Mutations of a nanobody modelled against the Thoeris protein ThsB

A helical tryptophan was the most distinctive residue of this site on the bacterial Thoeris protein ThsB, a TIR-like domain-containing protein. Tyrosines, a leucine, an alanine and basic residues lay alongside it, with loops nearby. The binder was a 116-residue nanobody (VHH). All structures and outcomes were computed, so a prediction, and not an assay, settled every comparison.

Target sequence: MAYKNKVYVSMDADNDLRYYYLMKAWKQSDYTSFNFYDAHDINNIYDKSEASIKAGLQERFRKTKVFVLLVGEHTKYMYKYVRWEIEQAIKRKIPCIVVNLNGKRSEDQNRCPALMRDNLAVHISFNAKILQYALENWPEFDEKCRKEGKTGAYYYKENVYEKLGMY

Starting nanobody: QVQLQESGGGLVQAGGSLRLSCVASGRISRNTLWVWFRQAPGKERKFVAAIYQGLTDYAESVKGRFTISRDNAKNTVHLQMNSLKPEDTAVYYCHSEDTDTDDEYWGKGTQVTVSS

Folding the sequences together gives this model.
């Protein structure tokens, strides 16, 4: 089953862009189809100011159903775009999925940006199967959590990963 | 204009090995994402492995058995396939994307058949 909702992917483009391109490889599969936005595409257009880039990104956020943050070694230090993107997702109450590039299956206190650590989000490892699972299941759980006043970091237990063939 | 050509497919017994190659004709940048996909008859096309700028990723079903590698000097990507199983039987497709231009290319595929 292919996930068809718009997904916004945020990452440290200076250090972690290659993980984003591996994710693009996943979406070429017939079973893992999702749409996502890439802030670096706007950076390739001539004579763009920070304000102009952010205005374009705001239009993408208007259409976004899920926000995905790739967390690497330097993600928490990226104040110009990554921090602003997290702020947009939080303001718009968009369901958030955090993907740990080091493979951790729960919140990484050292690497995760502070704003996201304080936010309602599920934290997963970098893998196509668990990302697809989270895209399909997390938004409904997020909605329930918000109605009940719950927040903070969530993670999937080992049996979820095992059922996906991940050990 | 880039064309991809796969080679190295064939018939092999379970437990055996094959090495697939994908050669690009024309200009290929260092910023090229390379992907192997496979498709069994009547099944969906599935991700197998990818390589981009030294970083690799594998489908769980092939992790530990398959290795993707790139020979930058020859514009070639390889898929070393060890400990082959009948479930690995499929047409294997090479795919590339130039991340500077967003140009995408597909090979015509090579058949891999693993007999029990």
């Amino acid at each position: 089953m292919a996930y068809k909702n718009k997904v916004y992917v945020s990452m440290d483009a200076d250090n972690d862009l290659r993980y984003y391109y591996l994710m693009k490889a996943w979406k070429q599969s017939d079973y893992t189809s999702f749409n996502f936005y890439d802030a670096h595409d706007i950076n390739n257009i001539y004579d763009k100011s920070e304000a102009s880039i952010k205005a374009g990104l705001q239009e993408r956020f208007r259409k976004t159903k899920v926000f995905v943050l790739l967390v690497g070694e330097h993600t928490k230090y990226m104040y110009k775009y990554v921090r602003w993107e997290i702020e947009q997702a939080i303001k718009r109450k968009i369901p958030c999925i955090v993907v740990n590039l080091n493979g951790k299956r729960s919140e990484d206190q050292n690497r995760c940006p502070a704003l996201m650590r304080d936010n309602l989000a599920v934290h997963i490892s970098f893998n196509a199967k668990i990302l697809q699972y989270a895209l399909e299941n997390w938004p409904e759980f997020d909605e329930k959590c918000r109605k009940e006043g719950k927040t903070g970091a969530y993670y999937y237990k080992e049996n979820v990963y095992e059922k996906l063939g991940m050990y | 204009q880039v064309q991809l050509q796969e080679s190295g497919g064939g018939l092999v017994q379970a437990g055996g090995s094959l090495r697939l190659s994908c050669v690009a004709s024309g200009r290929i940048s260092r910023n090229t994402l390379w992907v192997w996909f496979r498709q069994a008859p009547g099944k969906e096309r599935k991700f197998v492995a990818a390589i981009y700028q030294g970083l690799t990723d594998y489908a769980e079903s092939v992790k530990g058995r398959f290795t993707i590698s790139r020979d930058n000097a020859k514009n070639t990507v390889h898929l070393q396939m060890n400990s082959l199983k009948p479930e690995d039987t499929a047409v294997y497709y090479c795919h590339s994307e130039d991340t500077d231009t967003d140009d995408e290319y597909w090979g015509k595929g090579t058949q891999v058949t693993v007999s029990s």

Residues were numbered sequentially along each chain, without an antibody numbering scheme. Each mutant was made from the best design so far, called the reference, and compared with it. In the starting model, the nanobody's three binding loops (CDR1 to CDR3) and part of its framework lay against the target's helical stretch from Arg18 to Trp26 and the adjoining loops.

(1) Leu55Tyr and Asp57Ile in CDR2, with Thr99Trp in CDR3, lowered predicted affinity. In the reference, Leu55 packed against target Arg18, Tyr19 and Leu22, Asp57 touched target Leu22 and hydrogen-bonded to Trp26, and Thr99 rested on target Tyr21. The mutant could not be placed reliably. Isoleucine lacks a side-chain hydrogen-bond acceptor, and the larger aromatics may have crowded the helix.

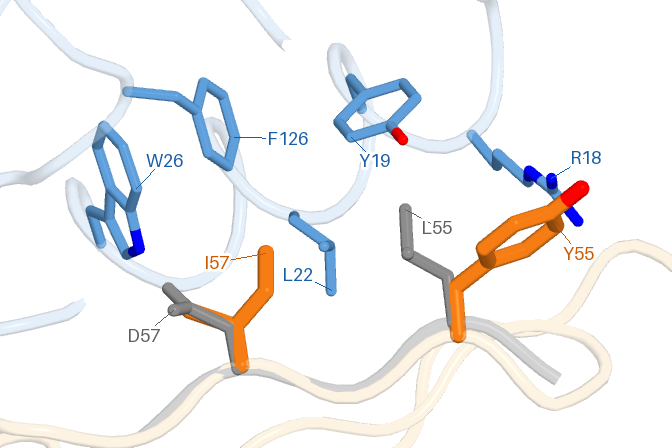
Asp57Ile and Leu55Tyr laid onto the earlier pose, with old side chains gray, new ones orange, and target Arg18, Tyr19, Leu22 and Trp26 blue. The close-ups each come from a single predicted structure, whose polar contacts are dashed; the discussion ignores those that don't recur across predictions.

(2) Leu33Gly in CDR1 and Thr56Asn in CDR2 were predicted to weaken binding. Leu33 had lain against target Tyr21, whereas Thr56 only grazed target Leu22. No dependable pose emerged. Glycine removes the whole side chain and loosens the backbone, making it the likelier cause, although the pair was not separated.

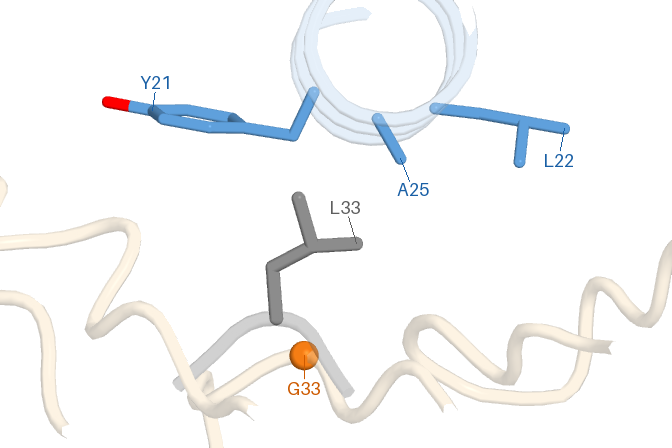
Leu33Gly beside target Tyr21, Leu22 and Ala25.

(3) With Leu33Val, Ala50Ser and Asp57Gln, predicted affinity was lower, and the binding mode was uncertain. Valine might have been too short to reach target Tyr21, and glutamine too long to reproduce the bond to target Trp26. Serine added a hydroxyl in CDR2 where Ala50 had brushed the nonpolar target residues Leu22 and Ala25.

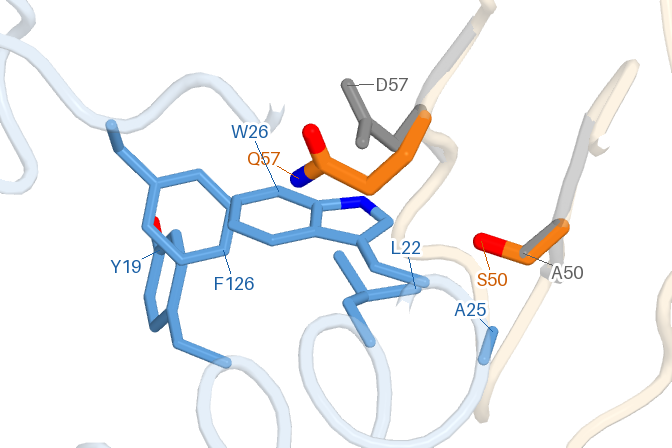
Asp57Gln and Ala50Ser laid onto the earlier pose, near target Leu22, Ala25 and Trp26.

(4) Asp57Met, paired with Glu104Arg in CDR3, gave lower predicted affinity. Methionine could in principle have covered target Leu22, but it is a poor substitute for a carboxylate in accepting a hydrogen bond from target Trp26. Arginine reversed a charge at a position that had scarcely met target Gln28. No convincing complex was obtained to distinguish these effects.

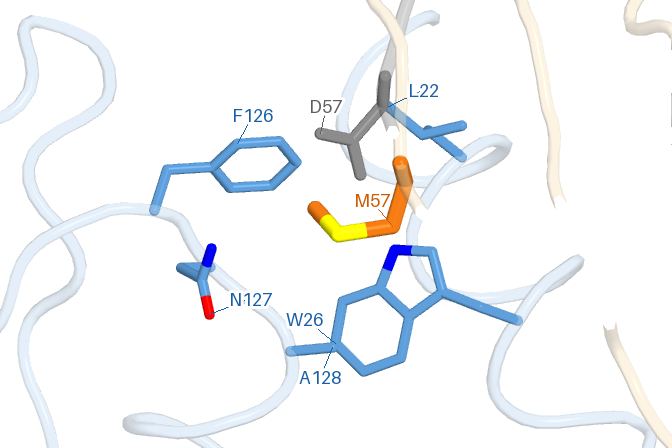
Asp57Met with target Leu22, Trp26, Phe126 and Asn127.

(5) The CDR3 mutations Glu97Trp and Asp103Glu were predicted to weaken binding. Glu97 had formed a salt bridge with target Lys24, while Asp103 had no stable partner. Tryptophan gave up that charge pairing and may have been too bulky for the space, though the model was too uncertain to show this.

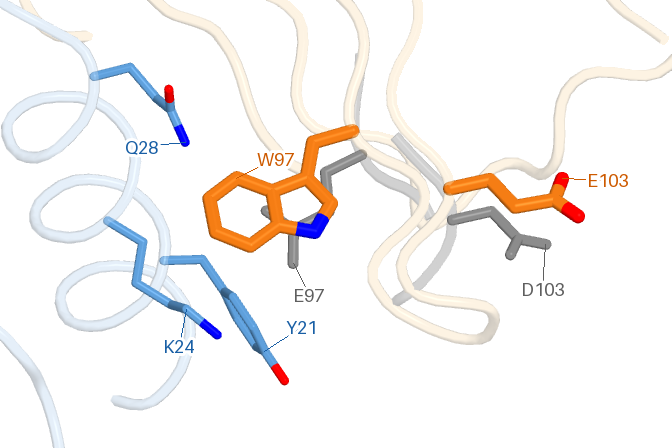
Glu97Trp and Asp103Glu with target Tyr21, Lys24 and Gln28.

(6) Predicted affinity fell with Ala50Ser and Leu55Val, and the nanobody found no well-defined position. The shorter valine may have failed to span target Arg18, Tyr19 and Leu22 as leucine had. Serine again brought polarity close to target Leu22 and Ala25, so either mutation could have been responsible.

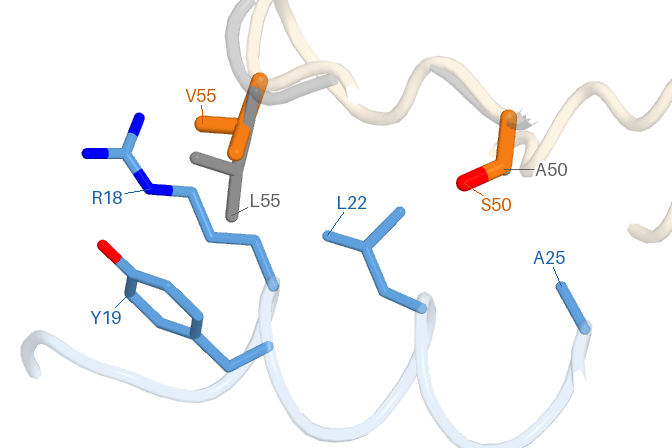
Leu55Val and Ala50Ser laid onto the earlier pose, with target Arg18, Tyr19, Leu22 and Ala25.

(7) Asp57Asn, together with Asp102Tyr in CDR3, was predicted to weaken binding. Asparagine kept the size of Asp57 but not its charge, possibly making it a poorer partner for target Trp26. Tyrosine replaced an acid that had been in marginal contact with target Lys24. Without a trustworthy pose, both explanations remained tentative.

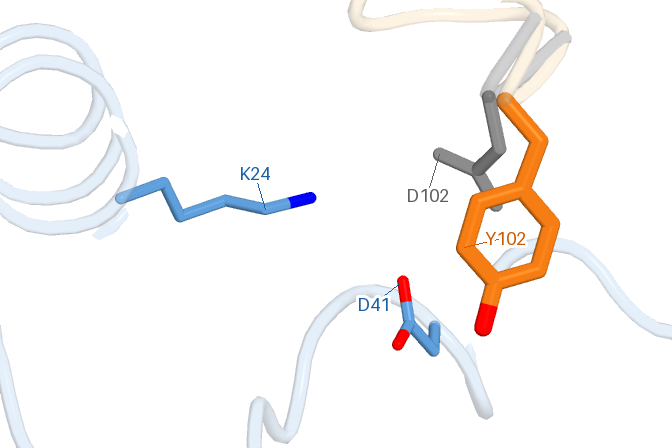
Asp102Tyr laid onto the earlier pose, near target Lys24 and Asp41.

(8) Combining Tyr52Phe and Leu55Ile in CDR2 with Thr99Glu lowered predicted affinity. Tyr52 had packed against target Arg18 and Tyr21. The mutations removed its hydroxyl, moved the branch point of the side chain facing target Tyr19 and Leu22, and put a charge beside the target's Tyr21 ring. The resulting arrangement was unresolved.

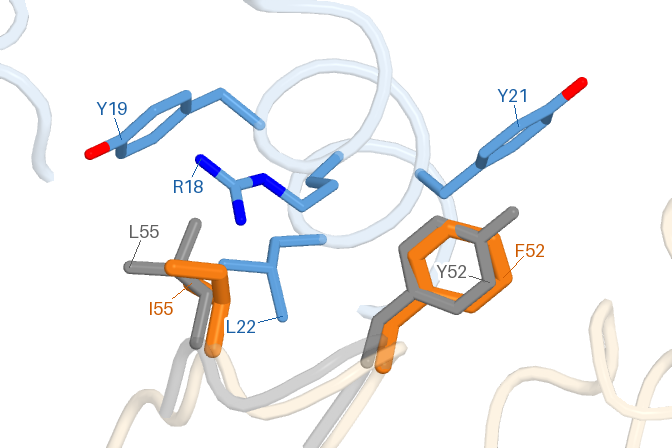
Leu55Ile and Tyr52Phe against target Arg18, Tyr19, Tyr21 and Leu22.

(9) Leu55Ile, Thr99Met and Glu104Asn gave lower predicted affinity, with no reliable placement. Isoleucine is about as hydrophobic as leucine, so any cost at position 55 probably reflected shape. The longer methionine by target Tyr21 and the loss of charge near target Gln28 could also have contributed.

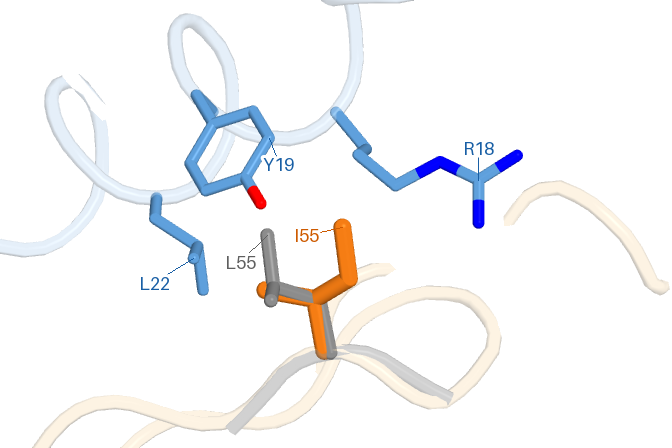
Leu55Ile facing target Arg18, Tyr19 and Leu22.

(10) Asn31Lys in CDR1 and Glu97Tyr raised predicted affinity. Position 31 made no lasting contact before or after. Tyr97 exchanged the salt bridge for packing against target Tyr21 and Lys24, while nanobody Leu33 gained contact with target Ala25 and Asp57 packed against target Trp26. A single ring may have suited the neighbouring aromatic and the lysine's hydrocarbon stem where the larger tryptophan had not. This mutant became the reference.

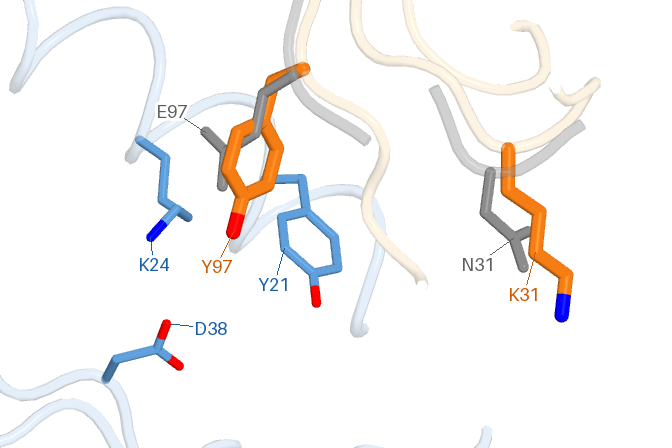
Glu97Tyr and Asn31Lys with target Tyr21, Lys24 and Asp38.

(11) Val35Leu in CDR1, Tyr52Phe and Thr99Asn made predicted affinity much lower. Val35 had sat against target Ala25, where a longer side chain might have held the proteins apart. The other two mutations altered residues flanking target Tyr21. No credible pose remained from which to assign the loss.

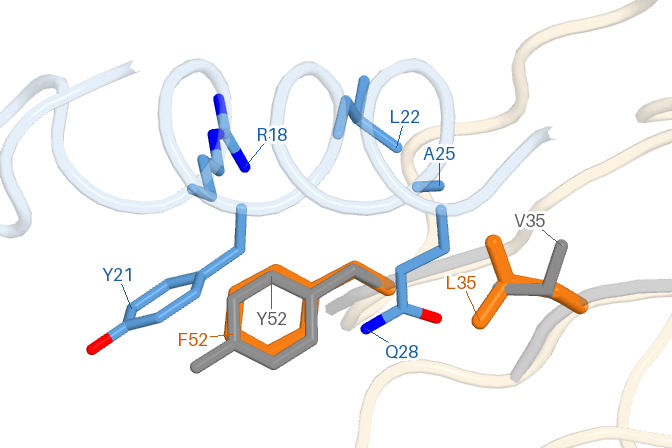
Tyr52Phe and Val35Leu laid onto the earlier pose, with target Arg18, Tyr21 and Ala25.

(12) Gln53Glu in CDR2 and His95Tyr in CDR3 were predicted to strengthen binding. Tyr95 packed against target Gln28, which histidine had only skimmed. Glu53, like glutamine, made slight contact with target Arg18, although its negative charge may have helped. Elsewhere, target His40 gained a backbone hydrogen bond with nanobody Thr99 and a hydrogen bond with Asp102. Both mutations were carried into the new reference.

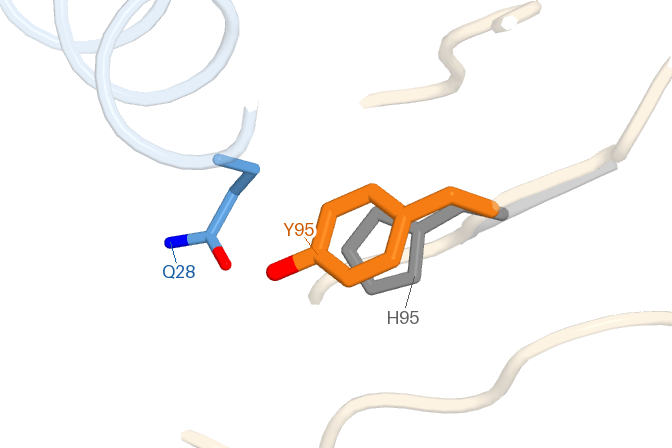
His95Tyr next to target Gln28.

(13) Predicted affinity was lower with Tyr52Phe and the reversion Tyr97Glu. Phe52 kept the contacts with target Arg18 and Tyr21. Glu97 recovered the salt bridge to target Lys24 but gave up the packing on Tyr21. Both hydrogen bonds to target His40 disappeared, and nanobody Asp102 approached the like-charged target Asp41. The pattern suggested that the ring at position 97 was worth more than the charge pair, though the missing Tyr52 hydroxyl may also have mattered.

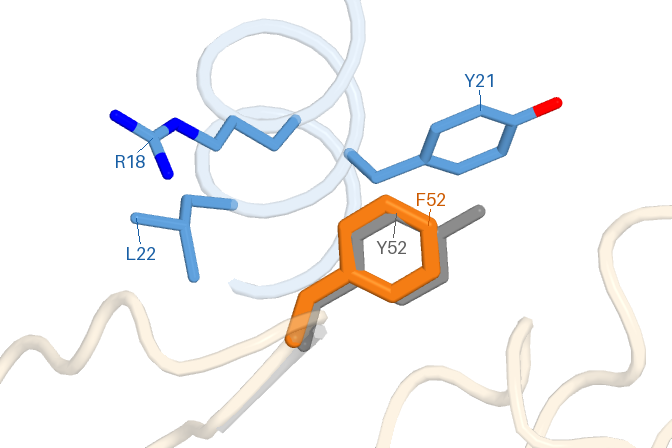
Tyr52Phe with target Arg18, Tyr21 and Leu22.

(14) Glu53Leu and Leu55Ala were predicted to weaken binding. Ala55 still reached target Arg18 but no longer met Tyr19 or Leu22, presumably leaving that hydrophobic patch uncovered. Leu53 stayed peripheral to target Arg18 and offered it no opposite charge. The bonds to target His40 were lost, and relief of an unfavorable approach between nanobody Asp102 and target Asp38 did not compensate.

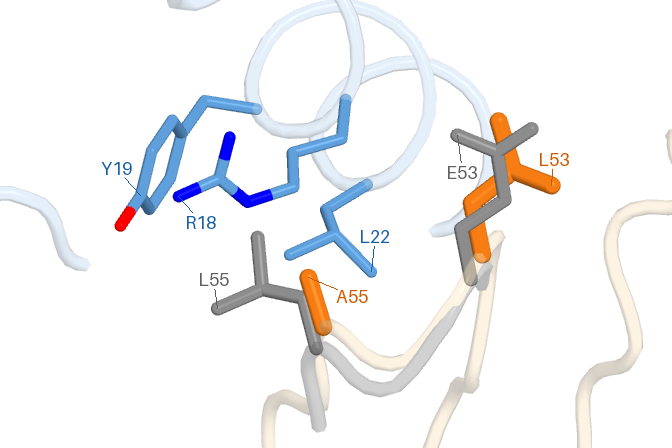
Leu55Ala and Glu53Leu with target Arg18, Tyr19 and Leu22.

(15) Tyr95His with Tyr97Asp lowered predicted affinity sharply. His95 lost the packing on target Gln28, and Asp97 formed a salt bridge with target Lys24 in place of the ring contacts. Nanobody Glu60 also left target Met166, and Thr99 lost its bond to target His40. Once more, an acid at position 97 appeared to be a poor exchange for tyrosine.

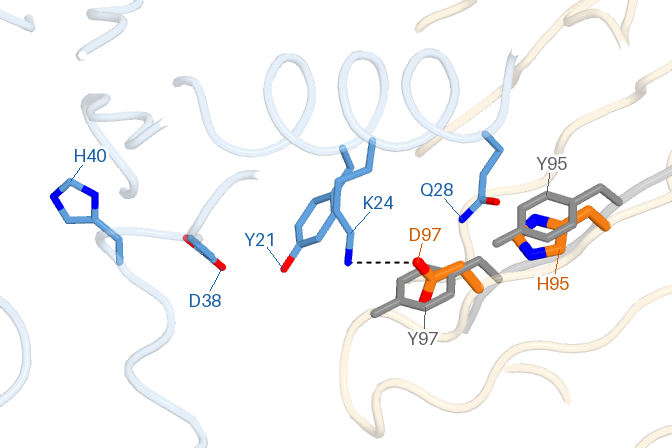
Tyr97Asp and Tyr95His with target Tyr21, Lys24, Gln28 and His40.

(16) Tyr52Gln and Tyr95Phe were predicted to weaken binding greatly, and the complex could not be modelled with confidence. Glutamine removed the flat ring that had lain against target Arg18 and Tyr21, whereas Phe95 lacked only the hydroxyl of the residue facing target Gln28. Position 52 was therefore the more plausible cause, though it was not tested alone.

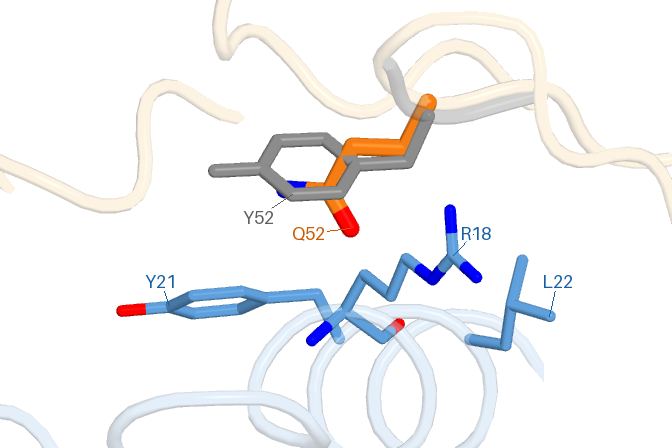
Tyr52Gln laid onto the earlier pose, near target Arg18, Tyr21 and Leu22.

(17) Thr56Ala, Tyr95Asn and the CDR3 mutation Asp100His gave higher predicted affinity. The pose shifted. Ala56 remained at the edge of target Leu22, and Asn95 had no steady contact, so packing on target Gln28 seemed dispensable. His100 lightly touched target Asp38, Ala39 and His40, where aspartate had grazed only His40. Framework Phe37 moved from target Gln28 to Lys27, Glu104 formed a salt bridge with that lysine, and Glu53 gained a backbone hydrogen bond with target Arg18. Nanobody Asp102 lost both its bond to target His40 and its proximity to Asp38. Less acid near the target's Asp38 may have helped, but no single mutation could be credited. All three were retained.

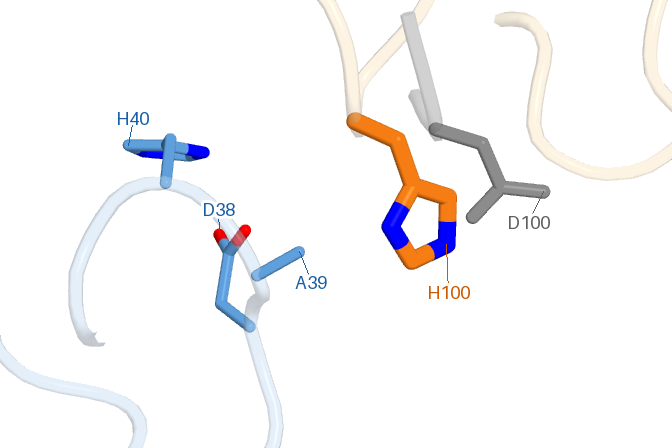
Asp100His with target Asp38, Ala39 and His40.

Mutant 17 was the best design overall, differing from the start by Asn31Lys, Gln53Glu, Thr56Ala, His95Asn, Glu97Tyr and Asp100His. Its predicted affinity was far higher than that of the starting nanobody, and its interface was modelled with moderate confidence.

Final nanobody: QVQLQESGGGLVQAGGSLRLSCVASGRISRKTLWVWFRQAPGKERKFVAAIYEGLADYAESVKGRFTISRDNAKNTVHLQMNSLKPEDTAVYYCNSYDTHTDDEYWGKGTQVTVSS

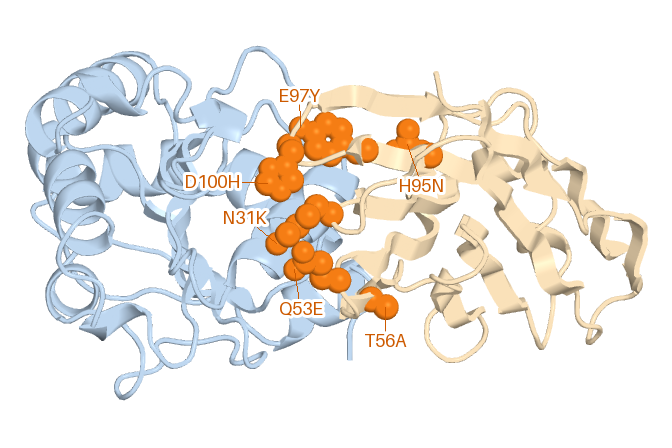
The final complex, with the target pale blue, the nanobody pale orange and side chains that differ from the start as orange spheres.

Taken together, the predictions favored closely fitted nonpolar and aromatic side chains along the target helix. Nanobody Leu33, Tyr52, Tyr97 and Thr99 surrounded target Tyr21, Leu55 covered target Arg18, Tyr19 and Leu22, and Val35 and framework Phe47 lay over target Ala25. Acidic residues suited the margins: Asp57 at target Trp26, Glu53 near target Arg18, framework Glu60 at target Asn127 and Met166, and Glu104 at target Lys27, against which framework Phe37 and Trp106 also packed.

Because mutations always came in groups, preferences at single positions remained inferences. The predictions argued against shortening Leu33, enlarging Val35, and replacing Tyr52, Leu55, Asp57 or Thr99, even with close relatives. At position 97 they favored tyrosine over tryptophan and over an acid, despite the salt bridge an acid could make with target Lys24.